# Substitutions in a minibinder against centromere protein S

The starting design was a 67-residue minibinder, two helices joined by an acidic loop, set against a largely helical tetrapod centromere protein S.

Target sequence: MEEEAETEEQQRFSYQQRLKAAVHYTVGCLCEEVALDKEMQFSKQTIAAISELTFRQCENFAKDLEMFARHAKRTTINTEDVKLLARRSNSLLKYITDKSEEIAQINLERKAQKKKKSEDGSKNSRQPAEAGVVESEN

Starting design: NKKERIKIIVEVQYKALQKLMEDILEEILEIEEDDDDDDDDKEEKIELIMEILKFNLKNILIYVVNQ

Folding the sequences together gives this model.
Amino acid sequence: MEEEAETEEQQRFSYQQRLKAAVHYTVGCLCEEVALDKEMQFSKQTIAAISELTFRQCENFAKDLEMFARHAKRTTINTEDVKLLARRSNSLLKYITDKSEEIAQINLERKAQKKKKSEDGSKNSRQPAEAGVVESEN
Amino acid sequence: NKKERIKIIVEVQYKALQKLMEDILEEILEIEEDDDDDDDDKEEKIELIMEILKFNLKNILIYVVNQ
């Protein structure tokens, strides 16, 4: 019956190990691609260091997002918090902002498609109600 | 030829990694939505985080190559 308490710690440890392995594999594949393109080789130590830095970035992102939400007195992360991760690079922030708008448009079209299916050839009169826009960003 | 094969391998493995990382990032980041989980909002956050990770990884690789 101790499985439940250990399960939570084991779950977190298992997920972190899976992420670490996935990051290491991806970094290795990307290093191999770069090595071919630049006609060079990466040592095993270099690939491991890059993988550890990347994994550490994931941990730091989680800490930062948590602190951003907490500073705003929220318990949940929003898209503005994610954009703050890109705050040090104007080009990255612009790219991420554009990407966020693109994804939001795709999701809007998916919701319209679901409504069209359930309404059985309904008119396109999407209610122009006030969409529930919350201007105080949280 | 080597480039082409590696690109294919990276694309296939990247998709599998993305799915695994989505699950793991969701658990680590405790991403929760309003009342009923809007999968689109959660998916957006994960995708944006993944794009930032890829950007940082590319910069690290460029730095290492220029050493």

The binder's second helix supplied most of the contacts, laying L48, I49, I52 and L53 against a hydrophobic stretch of the target that included F61, L65, V82 and I96. Its first helix touched target Y15, L19 and C58, and its loop formed salt bridges with target R110 and K111.

All structures and outcomes here were predicted by a model, and none was measured. Each mutant was built on the best design so far, called the template, and compared with it.

## 1. E27→Y + F55→Q

Binder E27 lay against target Y15, and binder F55 against target L92. For this pair, predicted binding was lower. The mutant could not be placed with confidence, so its contacts were unknown. Losing either a charge or an aromatic contact may have been responsible.

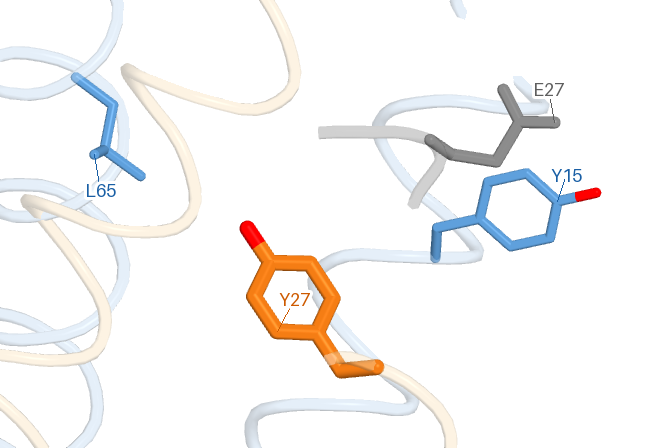
E27→Y overlaid on the template's pose near target Y15 and L65, with the old side chain gray, the new one orange and target residues blue. The close-ups each come from a single predicted structure, whose polar contacts are dashed; the text counts only contacts that most of the models share.

## 2. E44→K + L61→I

Binder E44 hydrogen-bonded to target S100 and packed on I103, while binder L61 grazed target L30, C31 and I50. The modelled interface was likely worse than the template's. No reliable pose emerged, leaving the charge reversal and the altered branching both suspect.

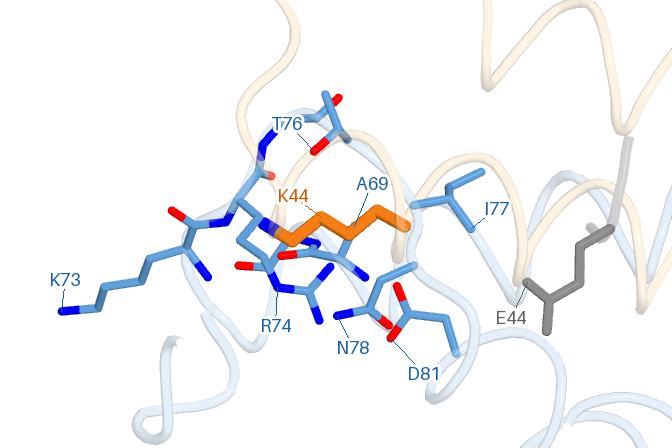
E44→K superimposed on the template's pose, with target K73, R74, I77 and N78.

## 3. K3→N + L48→Y

Binder K3 only brushed target D37, whereas binder L48 sat among target V82, I96, K99 and S100. Checked in silico, the mutant looked like a downgrade. Its placement was uncertain; tyrosine may have been too bulky for the leucine's site.

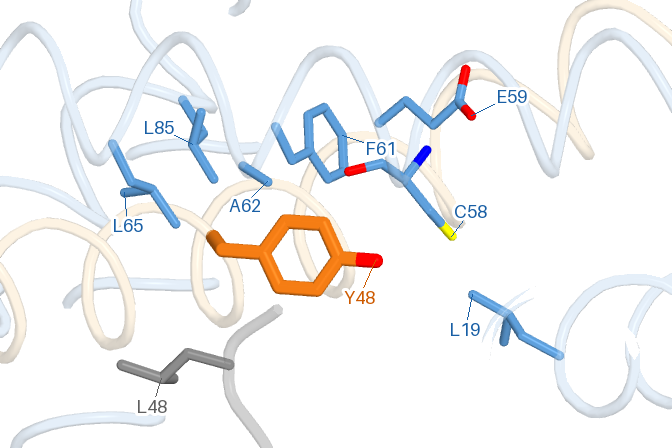
L48→Y laid onto the template's pose, with target F61, L65 and L85.

## 4. I6→V + E51→K

Binder I6 had no lasting contact, and binder E51 packed on and hydrogen-bonded to target Y95. Binding was predicted to fall. There was no dependable pose, but lysine could not have accepted a hydrogen bond as glutamate can, a plausible cost.

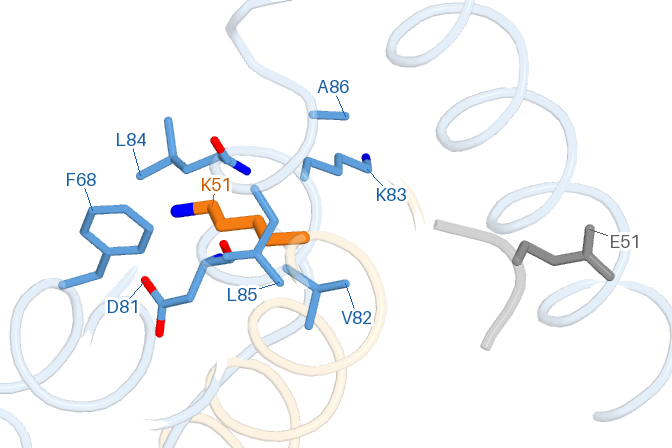
E51→K overlaid on the template's pose, with target D81, V82 and L85.

## 5. E44→L + I62→K

Binder E44 met target S100 and I103, while binder I62 had no steady partner. The computed interface was far better than the template's, and this mutant became the new template.

L44 gave up the hydrogen bond but still packed on target I103, and K62 stayed free. In the first helix, binder K7, Y14 and L17 gained contacts with target E33, T26 and V23, respectively, although binder D38 lost its salt bridge to target K111. Leucine plausibly suited the nonpolar I103, and lysine an exposed position, but their contributions could not be separated.

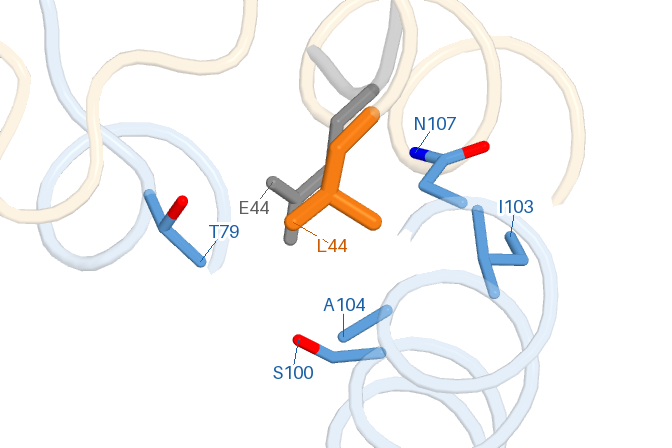
E44→L among target T79, S100, I103, A104 and N107.

## 6. L48→F + L61→I

Binder L48 packed on target V82, I96, K99 and S100, and binder L61 now rested on target L30 and F42. In silico, this was a large step down, with no trustworthy pose. Both changes preserved hydrophobicity, suggesting that shape mattered at one or both sites.

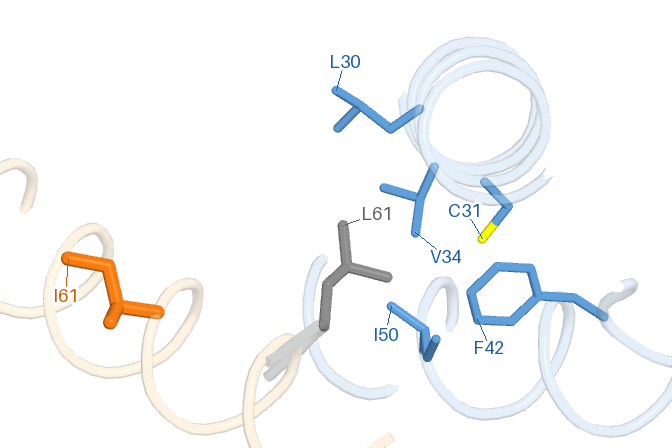
L61→I placed on the template's pose near target L30, F42 and I50.

## 7. L17→F + M21→Q

Binder L17 touched target V23, and binder M21 touched target C58. Predicted binding dropped. The binder shifted: F17 reached target T54, Q21 held no steady contact, and binder I6 left target E33 and L36. A larger ring and a lost nonpolar contact may together have unseated the first helix.

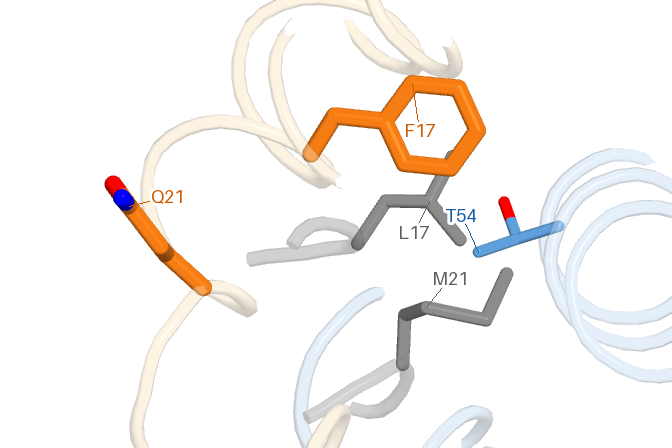
L17→F + M21→Q near target T54, with the old binder laid onto the new pose.

## 8. D34→R + L61→Q

Binder D34 had no regular partner, while binder L61 lay on target L30 and F42. The modelled interface was far worse than the template's, and the pose was unresolved. A polar amide against those hydrophobic residues seemed the likelier cause, though the loop's charge changed too.

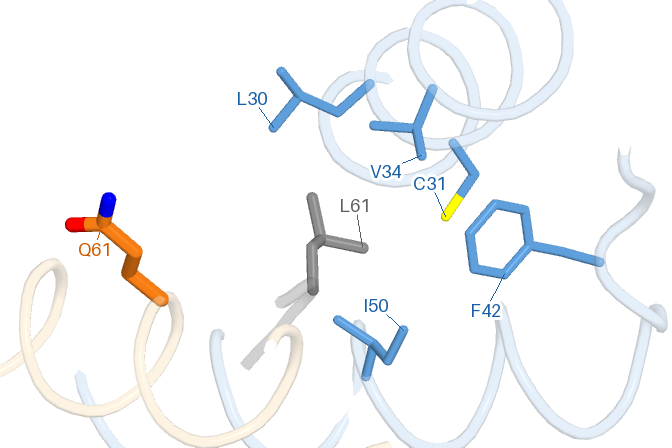
L61→Q overlaid on the template's pose beside target L30, V34 and F42.

## 9. E27→R + L29→A

Binder E27 packed on target Y15, and binder L29 on target L65 and E66. Computationally, the pair looked like a large downgrade. No convincing pose was found. Arginine may have been unwelcome near target R12, but the effect of shortening the leucine could not be told apart.

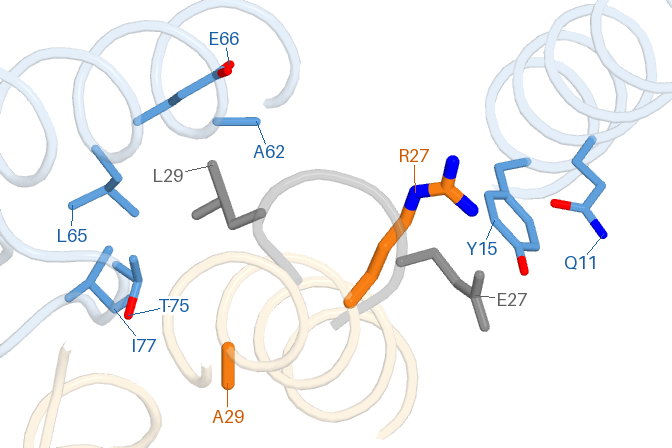
E27→R + L29→A on the template's pose, with target Y15, L65 and E66.

## 10. L29→S + D39→Q

Binder L29 contacted target L65 and E66; binder D39 had no stable contact. Expected binding was lower. S29 packed on target I77 instead, and Q39 remained unengaged. Binder I24 and E27 both lost target Y15, and I24 also lost target L19. This loosening of the first helix may have outweighed binder I52's new contacts with target V82 and A86.

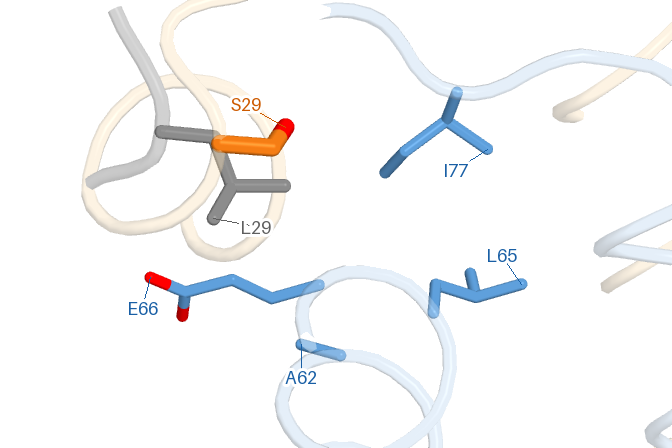
L29→S with target A62, L65, E66 and I77.

## 11. E43→M + V64→T

Binder E43 made no steady contact, and binder V64 packed on target F42. The predicted interface fell short of the template's. M43 found no partner, T64 merely skimmed target T46, and the pose moved, taking binder I6 off target E32 and E33. Threonine resembles valine in shape, but its hydroxyl probably suited the aromatic neighbor less well.

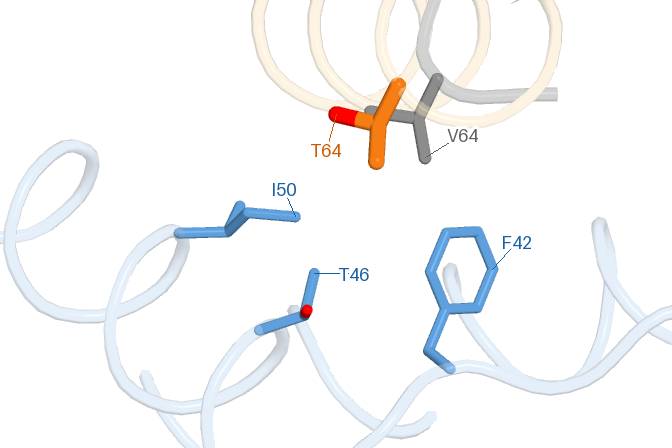
V64→T beside target F42, T46 and I50.

## 12. D40→T + I49→M

Binder D40 had no persistent contact in this template, while binder I49 nestled against target F61, L65 and V82. Checked in silico, the mutant looked far weaker and lacked a credible pose. Long, flexible methionine may have fitted poorly where compact isoleucine had sat, though the loop change could have contributed.

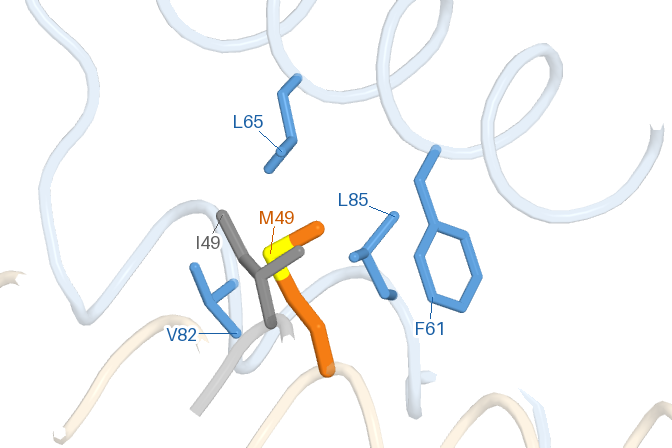
I49→M among target F61, L65, V82 and L85.

## 13. Y14→K + E27→F

Binder Y14 rested on target T26, and binder E27 on target Y15. Predicted binding was much lower, and the model settled on no clear pose. Tyrosine, arginine and phenylalanine at binder position 27 had each accompanied a decline, hinting at a preference for glutamate, although none was tested alone.

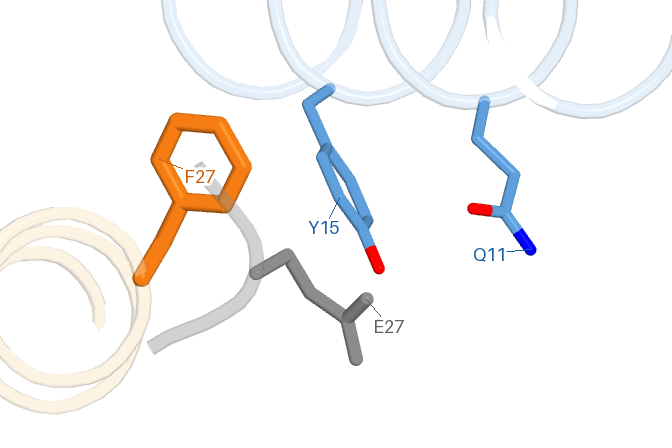
E27→F superimposed on the template's pose near target Q11 and Y15.

## 14. I9→K + Q13→G

Binder I9 packed on target C29, and binder Q13 on target Y25 and T26. The modelled interface far surpassed the template's, so both substitutions were carried forward.

K9 kept the contact with target C29, and the backbone of G13 hydrogen-bonded to target T26. Binder L17 gained target T26, binder L25 gained target L65, and binder E30 formed a backbone hydrogen bond with target T75. Some contacts went, including binder K3's salt bridge to target D37. Glycine usually destabilizes a helix, but here it may have allowed a closer approach, while lysine brought positive charge near target E32. Neither was isolated.

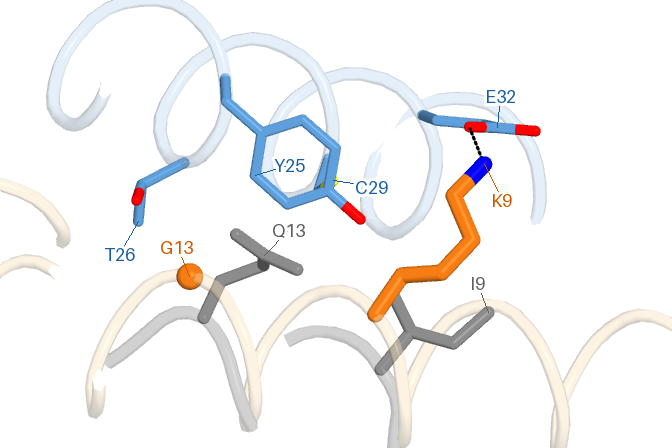
I9→K + Q13→G with target Y25, T26, C29 and E32.

## 15. I28→V + L57→Q

Binder I28 touched target E66, and binder L57 packed on target V27 and L30. In the calculation, this was a steep downgrade. V28 scarcely reached target A62, while Q57 lay against target L30 and T54. Binder N56 lost its packing on target Q57, and binder L61 lost target F42. Placing an amide in a hydrophobic patch was probably costly, perhaps compounded by the shorter valine.

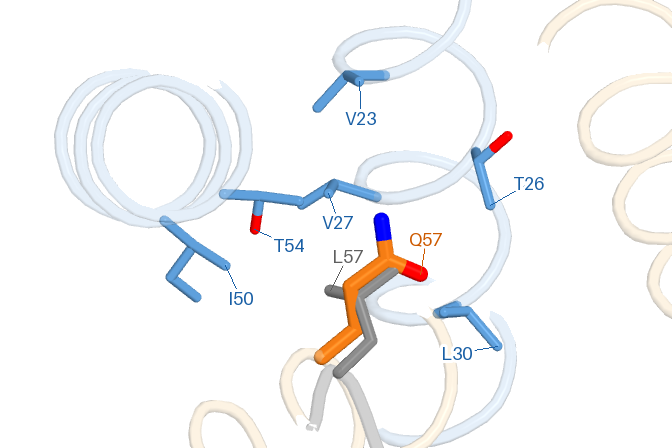
L57→Q among target V23, V27, L30, I50 and T54.

## 16. G13→M + L53→M

Binder G13 hydrogen-bonded to target T26, and binder L53 packed on target C58 and F61. Computed binding fell sharply, and no pose was well supported. Restoring a side chain at 13 may have blocked the close approach, or methionine may have matched the leucine's site poorly.

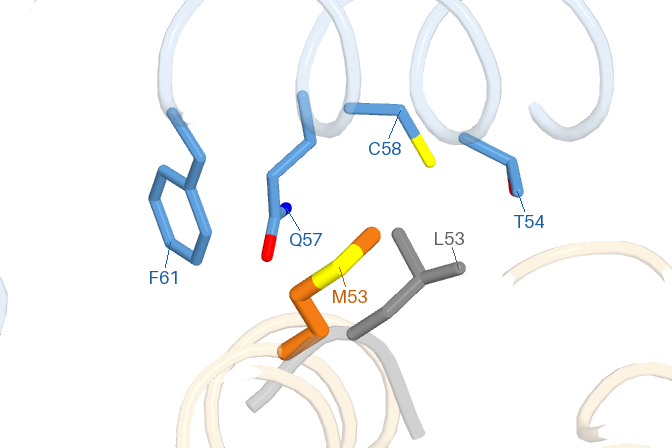
L53→M beside target T54, Q57, C58 and F61.

## 17. I6→L + L29→N

Binder I6 lay along target E32, E33 and L36, and binder L29 touched target L65, E66 and I77. The predicted interface was about equal to that of the template, which was retained.

L6 kept target E32 and E33, while N29 only grazed target T75 and T76. Binder K3 regained its salt bridge to target D37, and binder E30 lost its backbone bond to target T75. These changes may have cancelled out, and leucine at 29 appeared dispensable in this template.

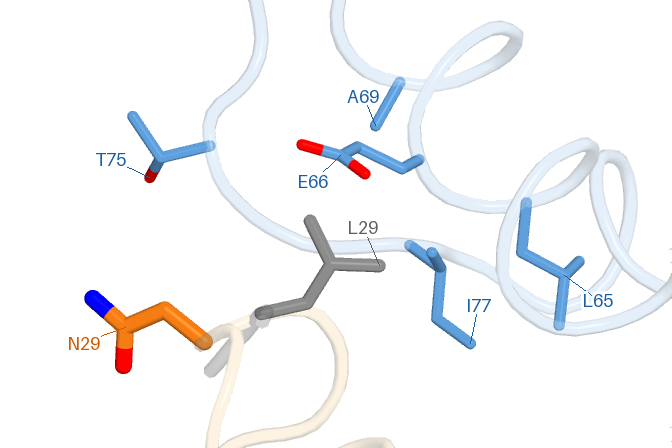
L29→N with target L65, E66, T75 and I77.

## 18. G13→H + M21→W + D37→W

Binder G13 bonded to target T26, binder M21 packed on target C58, and binder D37 on target K111. Checked in silico, the trio looked much worse and could not be positioned reliably. Each substitution added a bulky ring at a contact site, so crowding was plausible at any of them.

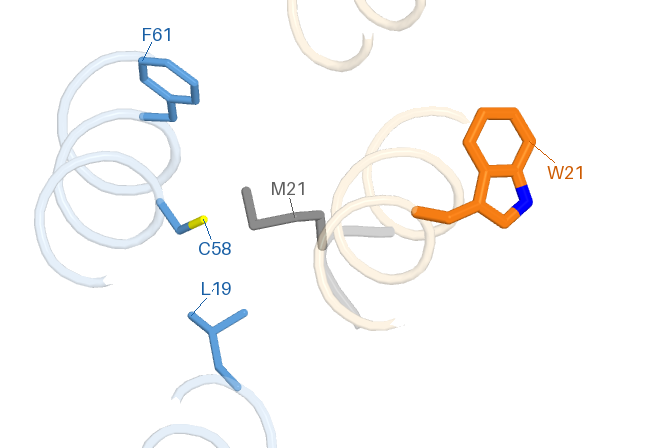
M21→W overlaid on the template's pose near target L19, C58 and F61.

## 19. L20→G + I28→R + L29→Q

Binder L20 packed on target R18 and L19, binder I28 on target E66, and binder L29 on target L65, E66 and I77. Predicted binding was higher, and the mutant became the template.

R28 formed a salt bridge with target E66 and packed on A62, despite lying near the like-charged target R12. G20 barely reached target L19, and Q29 brushed target T75 and T76. Binder I24 gained target Q16 and binder E27 gained target R12, while binder L17 and L25 lost some packing. The new charge pairing may have helped, but the gain belonged to the three substitutions together.

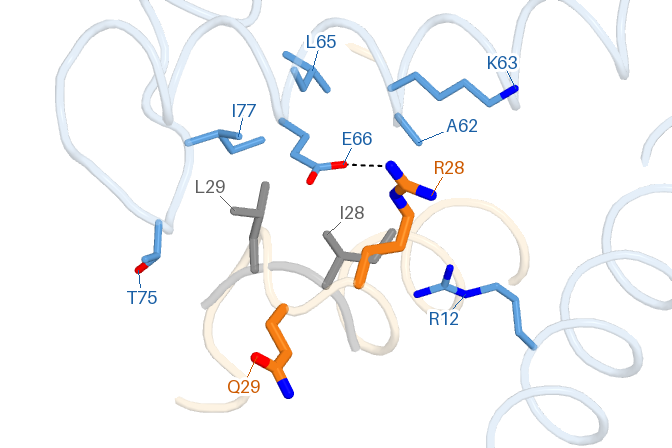
I28→R + L29→Q with target R12, A62, E66, T75 and I77.

## The resulting design

The best design carried I9→K + Q13→G + L20→G + I28→R + L29→Q + E44→L + I62→K. It was predicted to bind far better than the start, with a confidently modelled interface.

Final sequence: NKKERIKIKVEVGYKALQKGMEDILEERQEIEEDDDDDDDDKELKIELIMEILKFNLKNILKYVVNQ

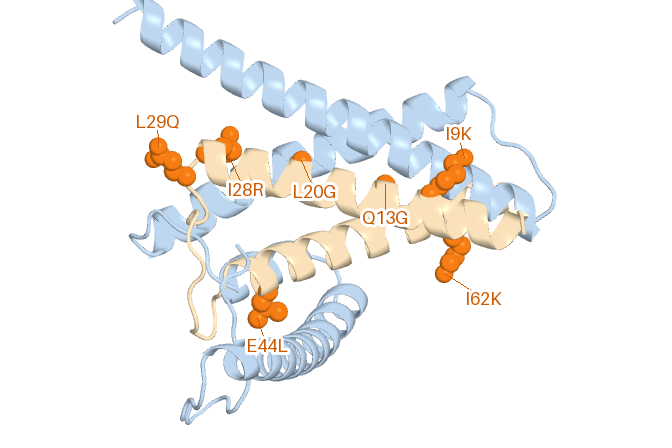
The whole final complex, with the target pale blue, the binder pale orange and side chains that differ from the start as orange spheres.

## What the predictions favored

Since substitutions always came in groups, preferences at single positions remained inferences.

The predictions favored a well-fitted aliphatic face on the binder's second helix. Binder L44 and L48 covered target T79, K99, S100 and I103; binder I49, I52 and L53 gathered around target F61; and binder L57, L61 and V64 covered target L30, F42 and I50. Beside this face, binder E51 and N56 hydrogen-bonded to target Y95 and Q57, and binder F55 packed on target L92.

On the first helix, they favored glycine at 13 against target T26, with Y14, L17 and M21 retained for packing. Complementary charges lined the edges: binder K9 paired with target E32, binder E27 with target R12, and binder R28 with target E66. Binder position 29 could accept a polar amide, and the unengaged position 62 a lysine.

The changes to avoid, by these predictions, were aromatic rings at binder 48, polar side chains at 57, 61 or 64, bulk at 13, and replacement of M21 or E27. Even conservative swaps, methionine at 49 or 53 and isoleucine at 61, appeared only in mutants predicted to bind less well, suggesting that this target wanted the right shape as well as hydrophobicity.